The starting design is a 93-residue minibinder that lays its β-strands against a mostly β-stranded surface of its target, a lipocalin-like domain-containing protein from Burkholderiales. The structures and binding effects described here, however plausible, are computed rather than measured.

Target sequence: MLMMAFASSANADQNLLGQWKSDSDISMRFNTERAKLDSKTALFLSQVMGHMTLTFTADAMTSELPDLETRTQEGRKRPLTGFRETHPYCVLGVASDSVAVKTVAAVTGRDTIIVYNFIGPDMLWVYAGGEDNSQSLHLREYYVRVKDVPQPETPKSAQP

Starting design: MPRSVEELARLAEEAAREKQARGAVRKAFVAPDGSAILLIFVFEDGRVEGLRLGESYSEEDFRRFAEALRERVRAEGLPITISEPDTFTARRL

Predicted structure:
């Protein structure tokens, strides 16, 4: 009995650390199955989800969206200007599969609470139903951890 | 005068039951917000709702509240997970 160790609880706030990439296929599968989307909204989201990158360091989170060219149902190109924003964040609480975070919403400049919901160590999702919860769009955006790629040795060019 | 920790835990359980009746609550986080206690409810669909409970609570009060709420939720059989007590000393900016 002296050698029995307590199981340590997972530290979900350390699980946030690193880089995460939105996944269009996983997100849109959930959203088309579970959210009530009209065809215009579904088309728009299918072109945007998959492009966001989230990066968490110990003291800040960065959200990055590249410039995108979306298309309307009529086929008209609509450019979407990207952004890169970095804000401090505070972990409010940790559970075995989720972390609640307080940060500053880029759009409103007001404190907001975001919950990151983990599915294993390398996938999470966030509620993406919009800023006006009265519309109750039950959208999710799924993110997959971007694993560090080992720095490959750069091959030397062979000279004949 | 601020409510006792025990009265807060009873009120928080009542709030949890009310949220559960409106939609399945998957979990709740208990967090400090200055000298206030913040409950963060997470629904099964991912929506998040916060409830700011009274003011003028110490760190010890906060821990006791979180433990009391967790015990009440378990005893009443609510299908809600409360965050662990050691997570209530959240990092401060």
């Amino acid at each position: 009995m002296l050698m029995m160790a307590f199981a340590s609880s997972a530290n979900a706030d350390q699980n946030l650390l690193g880089q995460w990439k939105s996944d269009s296929d996983i997100s849109m599968r959930f959203n088309t199955e579970r959210a009530k989307l009209d065809s215009k909204t579904a088309l728009f989201l299918s072109q945007v989800m998959g492009h966001m990158t989230l990066t968490f360091t110990a003291d800040a989170m960065t959200s990055e969206l590249p410039d995108l060219e979306t298309r309307t149902q009529e086929g008209r190109k609509r450019p979407l200007t990207g952004f890169r924003e970095t804000h401090p964040y505070c972990v409010l609480g940790v559970a075995s599969d989720s972390v609640a975070v307080k940060t500053v919403a880029a759009v409103t400049g007001r404190d907001t609470i975001i919950v990151y919901n983990f599915i294993g160590p390398d996938m999470l999702w966030v509620y993406a139903g919009g800023e006006d919860n009265s519309q109750s769009l039950h959208l999710r955006e799924y993110y997959v951890r971007v694993k560090d790629v080992p720095q490959p040795e750069t091959p030397k060019s062979a000279q004949p | 005068m601020p409510r006792s920790v025990e009265e807060l835990a009873r009120l928080a359980e009542e709030a949890a039951r009310e949220k559960q009746a409106r939609g399945a609550v998957r979990k709740a986080f208990v967090a400090p917000d200055g000298s206030a206690i913040l409950l963060i409810f997470v629904f099964e669909d991912g929506r998040v709702e916060g409830l700011r409970l009274g003011e003028s609570y110490s760190e010890e009060d906060f821990r006791r509240f979180a433990e009391a709420l967790r015990e009440r939720v378990r005893a009443e059989g609510l299908p809600i997970t409360i965050s662990e007590p050691d997570t209530f000393t959240a990092r401060r900016l």

The binder's first strand holds F29 against target residues G93, V94, A95, S98 and A100, and A31 against L92. On the next strands, binder I40 meets target L92 and I113, while V42 and V48 meet target V115. Around this largely nonpolar patch, binder R26 and K27 form salt bridges with target D97, and binder D33 forms one with target K102. Each step makes substitutions in the best design so far and is compared with it.

Step 1 substitutes L to I at position 93, the binder's C-terminus, where the leucine touches target P88, Y89 and C90. The predicted binding outcome is a wash, and the starting design stays. I93 makes no lasting contact with the target, which suggests that the leucine's contacts contribute little.

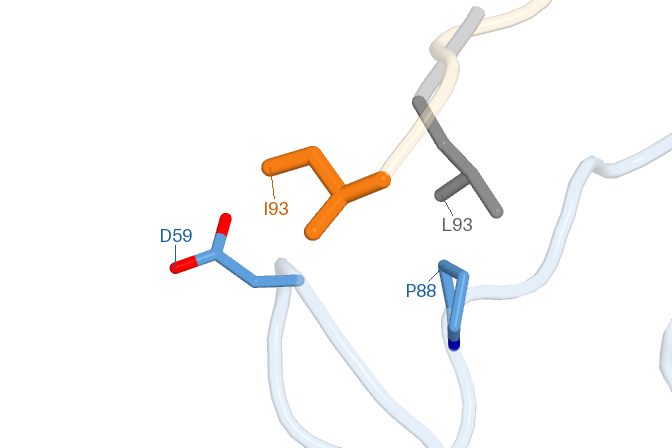
L to I at position 93 near target D59 and P88, with the old binder overlaid on the new pose, the old side chain gray, the new one orange and target residues blue. In every panel, a dashed line is a polar contact in that particular model; the text goes by what most predictions agree on, which may be fewer bonds.

Step 2 combines K to Y at position 27 with L to Q at position 38. K27 pairs with target D97 and hydrogen-bonds to S98, while L38 only grazes target L92 and I113. The complex is predicted to form less readily, and neither substitution is kept. Y27 rests on target A95 without either polar contact, and Q38 grazes the same residues as the leucine. The lost salt bridge may be the cost, but so may a polar amide beside nonpolar side chains.

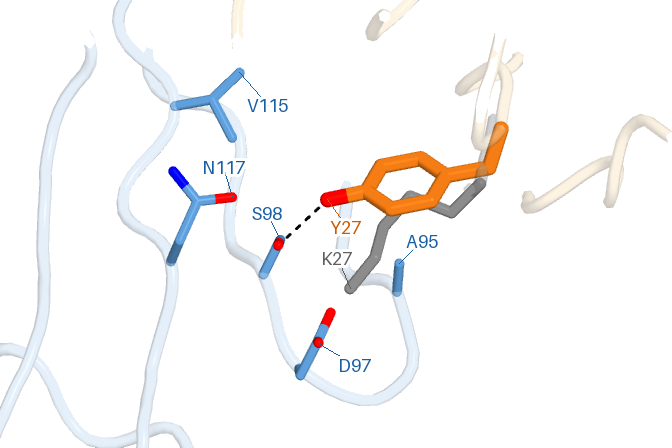
K to Y at position 27, with target A95, D97 and S98.

Step 3 substitutes D to E at position 33, where the aspartate pairs with target K102. This probably leaves the binder holding the target about as tightly, by prediction, and D33 stays. The longer glutamate keeps the salt bridge but comes close to target D111, another negative charge. Either acid appears able to serve the lysine.

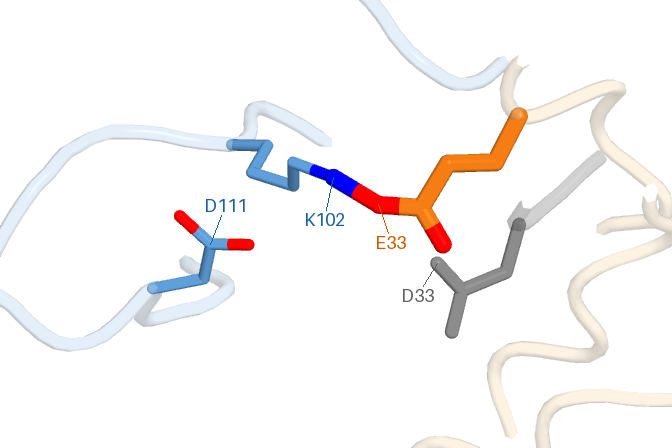
D to E at position 33, with target K102 and D111.

Step 4 substitutes F to S at position 29, where the ring covers target G93, V94, A95, S98 and A100. With serine in place, predicted binding falls sharply, and F29 is retained. The variant has no reliably modelled position on the target. These small target residues offer a shallow surface that a broad ring can cover, which a short, polar serine presumably cannot.

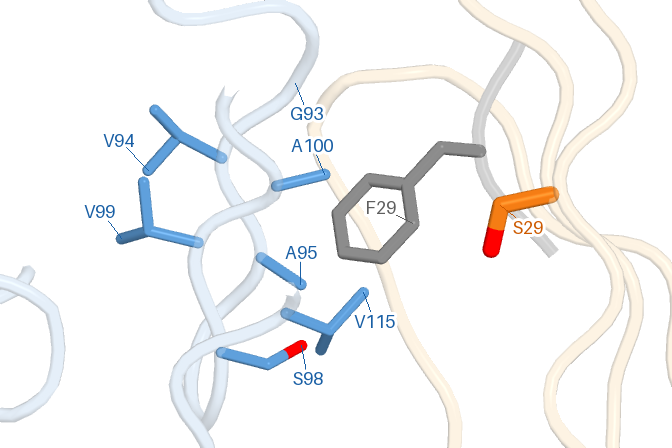
F to S at position 29, with target G93, V94, A95, S98 and A100.

Step 5 combines R to M at position 26 with E to K at position 84. R26 pairs with target D97 and hydrogen-bonds to N117, while E84, in a loop, brushes target V94. The computed binding outcome is a large loss, and the pair is dropped. No dependable pose emerges. Methionine cannot replace the arginine's polar contacts, a plausible cause, although the charge reversal at position 84 may also contribute.

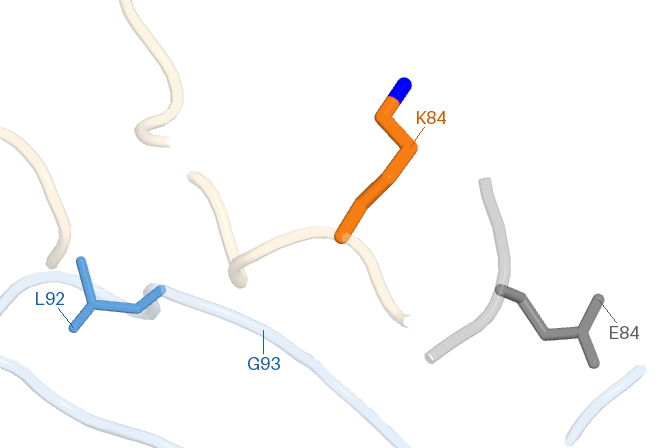
E to K at position 84, overlaid on the earlier pose, with target L92 and G93.

Step 6 combines V to D at position 30 with I to L at position 40. V30 lightly touches target L92, and I40 sits against target L92 and I113. The complex is expected to form far less readily, so both are discarded. The binder's placement becomes uncertain. Both positions lie in strands, which favor β-branched residues such as valine and isoleucine. Aspartate may disturb the sheet, or leucine may fit the target less well, and this step cannot separate the two.

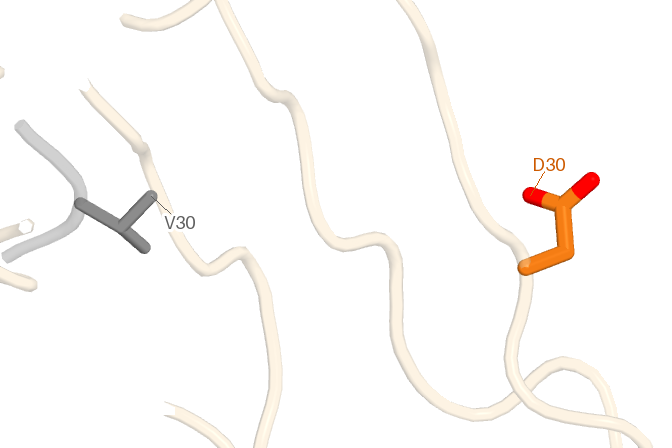
V to D at position 30, overlaid on the earlier pose, with no target residue close enough to draw.

Step 7 substitutes T to I at position 87, in the binder's third helix, where the threonine has no consistent target contact. The variant is predicted to bind about as tightly and is not adopted. I87 also fails to engage the target, so the added nonpolar surface seems to go unused.

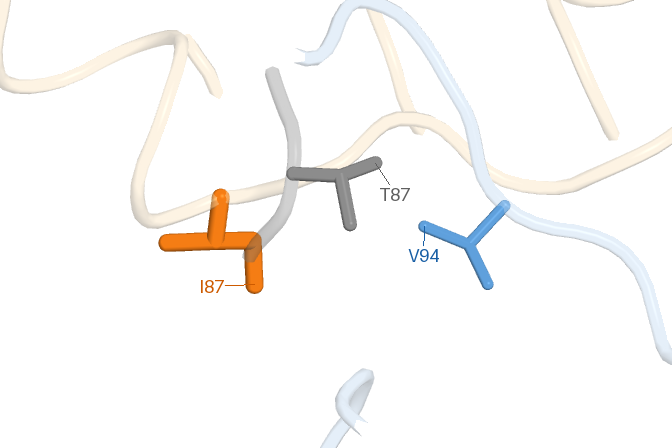
T to I at position 87, with target V94.

Step 8 substitutes D to T at position 33, the partner of target K102. With threonine in place, computed binding falls, and D33 again stays. The pose is too uncertain for contacts to be assigned. Since glutamate is tolerated and neutral threonine is not, the negative charge probably matters more than side-chain length.

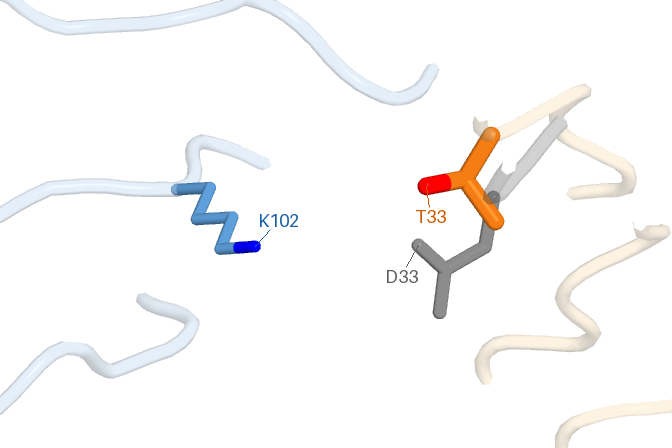
D to T at position 33, with target K102.

Step 9 substitutes F to V at position 29, whose ring lies over target G93, V94, A95, S98 and A100. The predicted binding outcome is a large loss, and the phenylalanine remains. As with serine, no trustworthy pose is found. Valine is nonpolar and suits a strand, so those properties alone appear insufficient here.

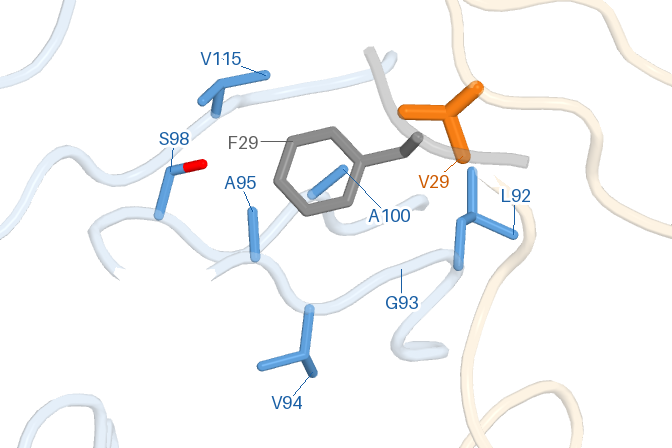
F to V at position 29, with target L92, G93, V94, A95 and A100.

Step 10 substitutes K to R at position 27, where the lysine engages target D97 and S98. The complex is predicted to form more readily, and this variant becomes the best design so far. The pose shifts, and R27 keeps the salt bridge to target D97, gives up the hydrogen bond to S98 and rests on A95. Arginine may suit the site by offering both a positive charge and a flat surface, whereas the tyrosine of step 2 reaches A95 without the charge.

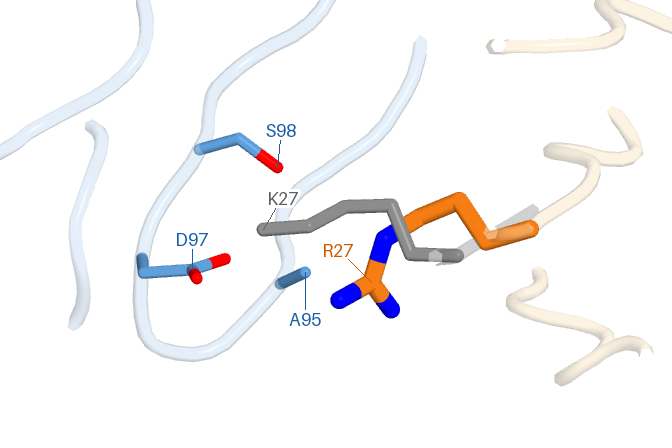
K to R at position 27, with target A95, D97 and S98.

Step 11 substitutes F to M at position 29, where the ring now contacts target G93, V94, A95 and A100. The binder is expected to hold the target far less tightly, and F29 is kept. In a shifted pose, M29 retains only target A100, and binder R27 leaves target A95. New contacts from binder L38 to target L92 and binder P85 to target G93 do not compensate. Together with serine and valine, this result points to a need for the broad, flat ring.

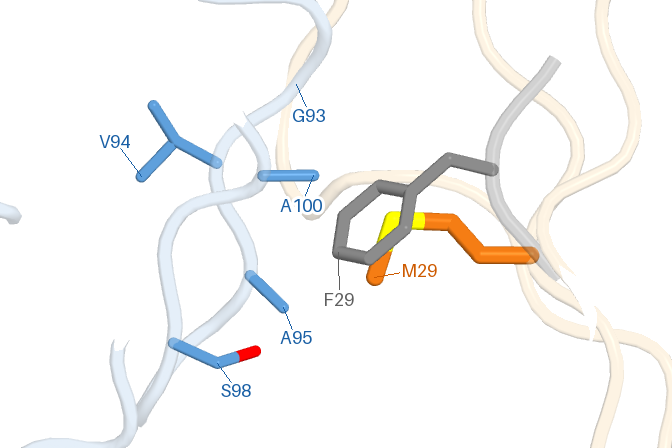
F to M at position 29, with target G93, V94, A95, S98 and A100.

Step 12 substitutes V to W at position 48, on the third strand, where the valine meets target V115. With tryptophan in place, modelled binding falls, and V48 stays. The pose shifts, W48 contacts target I113 instead of V115, and binder L38 loses touch with I113. The indole is probably too bulky for the space that valine fills.

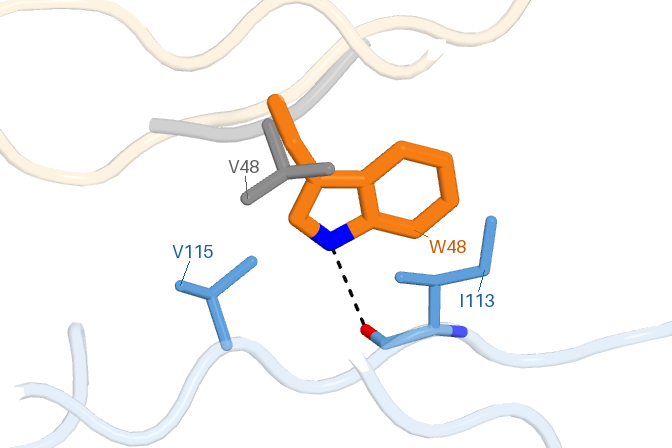
V to W at position 48, with target I113 and V115.

Step 13 combines L to V at position 8 with V to A at position 30. L8, in the first helix, has no stable target contact, and V30 skims target L92. The computed binding outcome is a gain, and both substitutions are carried forward with R27. Neither new residue holds a contact with the target, but the pose shifts and binder D33 now also nestles against target K102. The effect may be indirect and cannot be assigned to either substitution. Position 30 evidently does not require a β-branched residue.

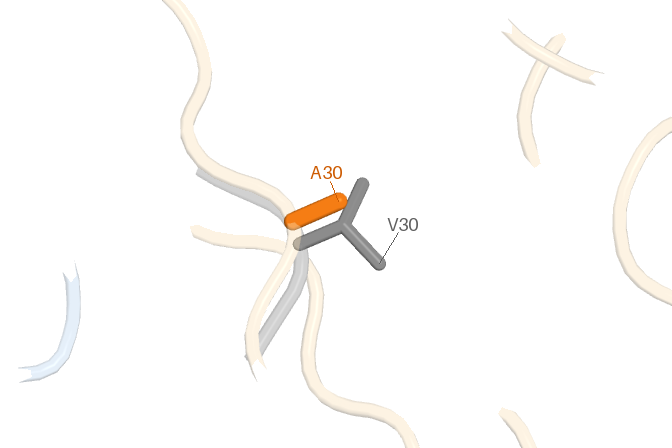
V to A at position 30, with no target residue close enough to draw.

Step 14 substitutes T to Q at position 89, in the third helix, where the threonine brushes target V91. The complex is predicted to form about as readily, and T89 stays. The pose shifts and Q89 has no persistent contact, suggesting that the threonine's light touch is dispensable.

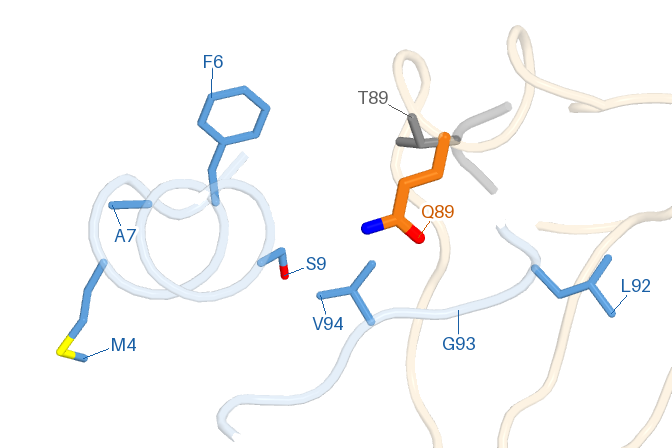
T to Q at position 89, with target residues including F6, L92, G93 and V94.

Step 15 combines A to L at position 31 with R to L at position 47. A31 sits against target L92, and R47 lies along target Y127 and H138. The variant is predicted to bind far less tightly and is set aside. Its placement cannot be modelled with confidence. Leucine may crowd the space that alanine occupies, or it may be a poor replacement for arginine beside the target's aromatic rings.

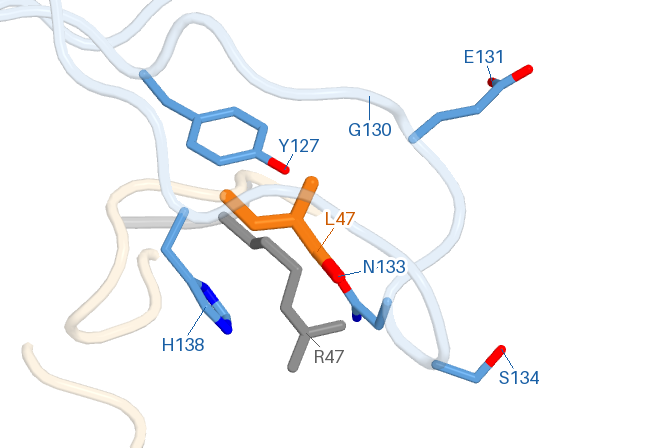
R to L at position 47, with target residues including Y127, E131 and H138.

Step 16 substitutes R to K at position 52, on the third strand, where the arginine makes no sustained target contact. With lysine in place, predicted binding rises, and the substitution is kept. The pose shifts, but K52 does not engage the target either, so the contacts do not explain the gain.

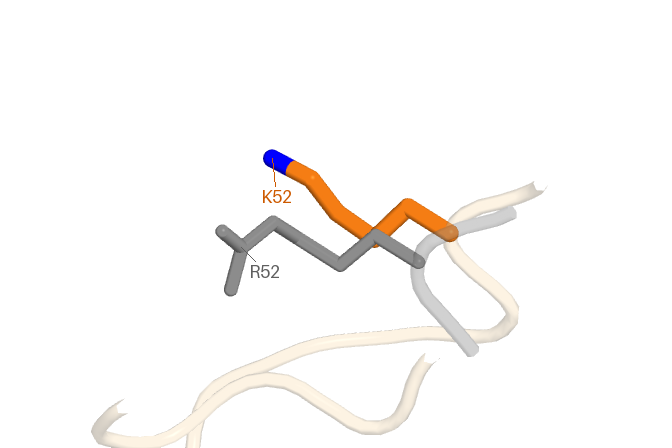
R to K at position 52, with no target residue close enough to draw.

The best design overall carries V8, R27, A30 and K52. It is predicted to bind far better than the starting design, with a confidently modelled interface.

Final design: MPRSVEEVARLAEEAAREKQARGAVRRAFAAPDGSAILLIFVFEDGRVEGLKLGESYSEEDFRRFAEALRERVRAEGLPITISEPDTFTARRL

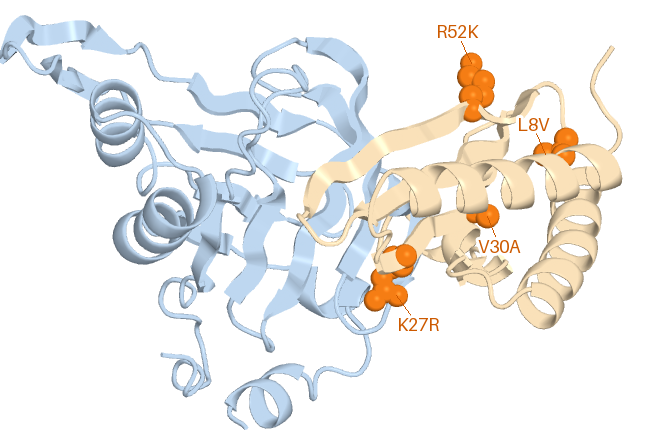
The whole final complex, with the target pale blue, the binder pale orange and the substituted side chains as orange spheres.

For this target, the predictions favor a binder sheet with phenylalanine at position 29, covering target G93, V94, A95 and A100. Compact nonpolar side chains surround it, with A31 and I40 on target L92, I40 also on I113, and V42 and V48 on V115. At the edges, they favor arginine at position 27 for target D97 and A95, and an acid at position 33 for target K102. The final model also has binder R26 hydrogen-bonded to target N117, R47 against target Y127, D45 hydrogen-bonded to target H138, S83 hydrogen-bonded to the backbone of target L92, and R91 against target C90 and V91.

The predictions disfavor serine, valine or methionine at position 29, a neutral threonine at position 33 and a bulky tryptophan at position 48. They also argue for preserving binder R26, A31, L38, I40 and R47, although these are tested only in paired substitutions. The substitutions at positions 87, 89 and 93 make little predicted difference, while small ones away from direct contact can help, possibly by adjusting how the sheet sits on the target.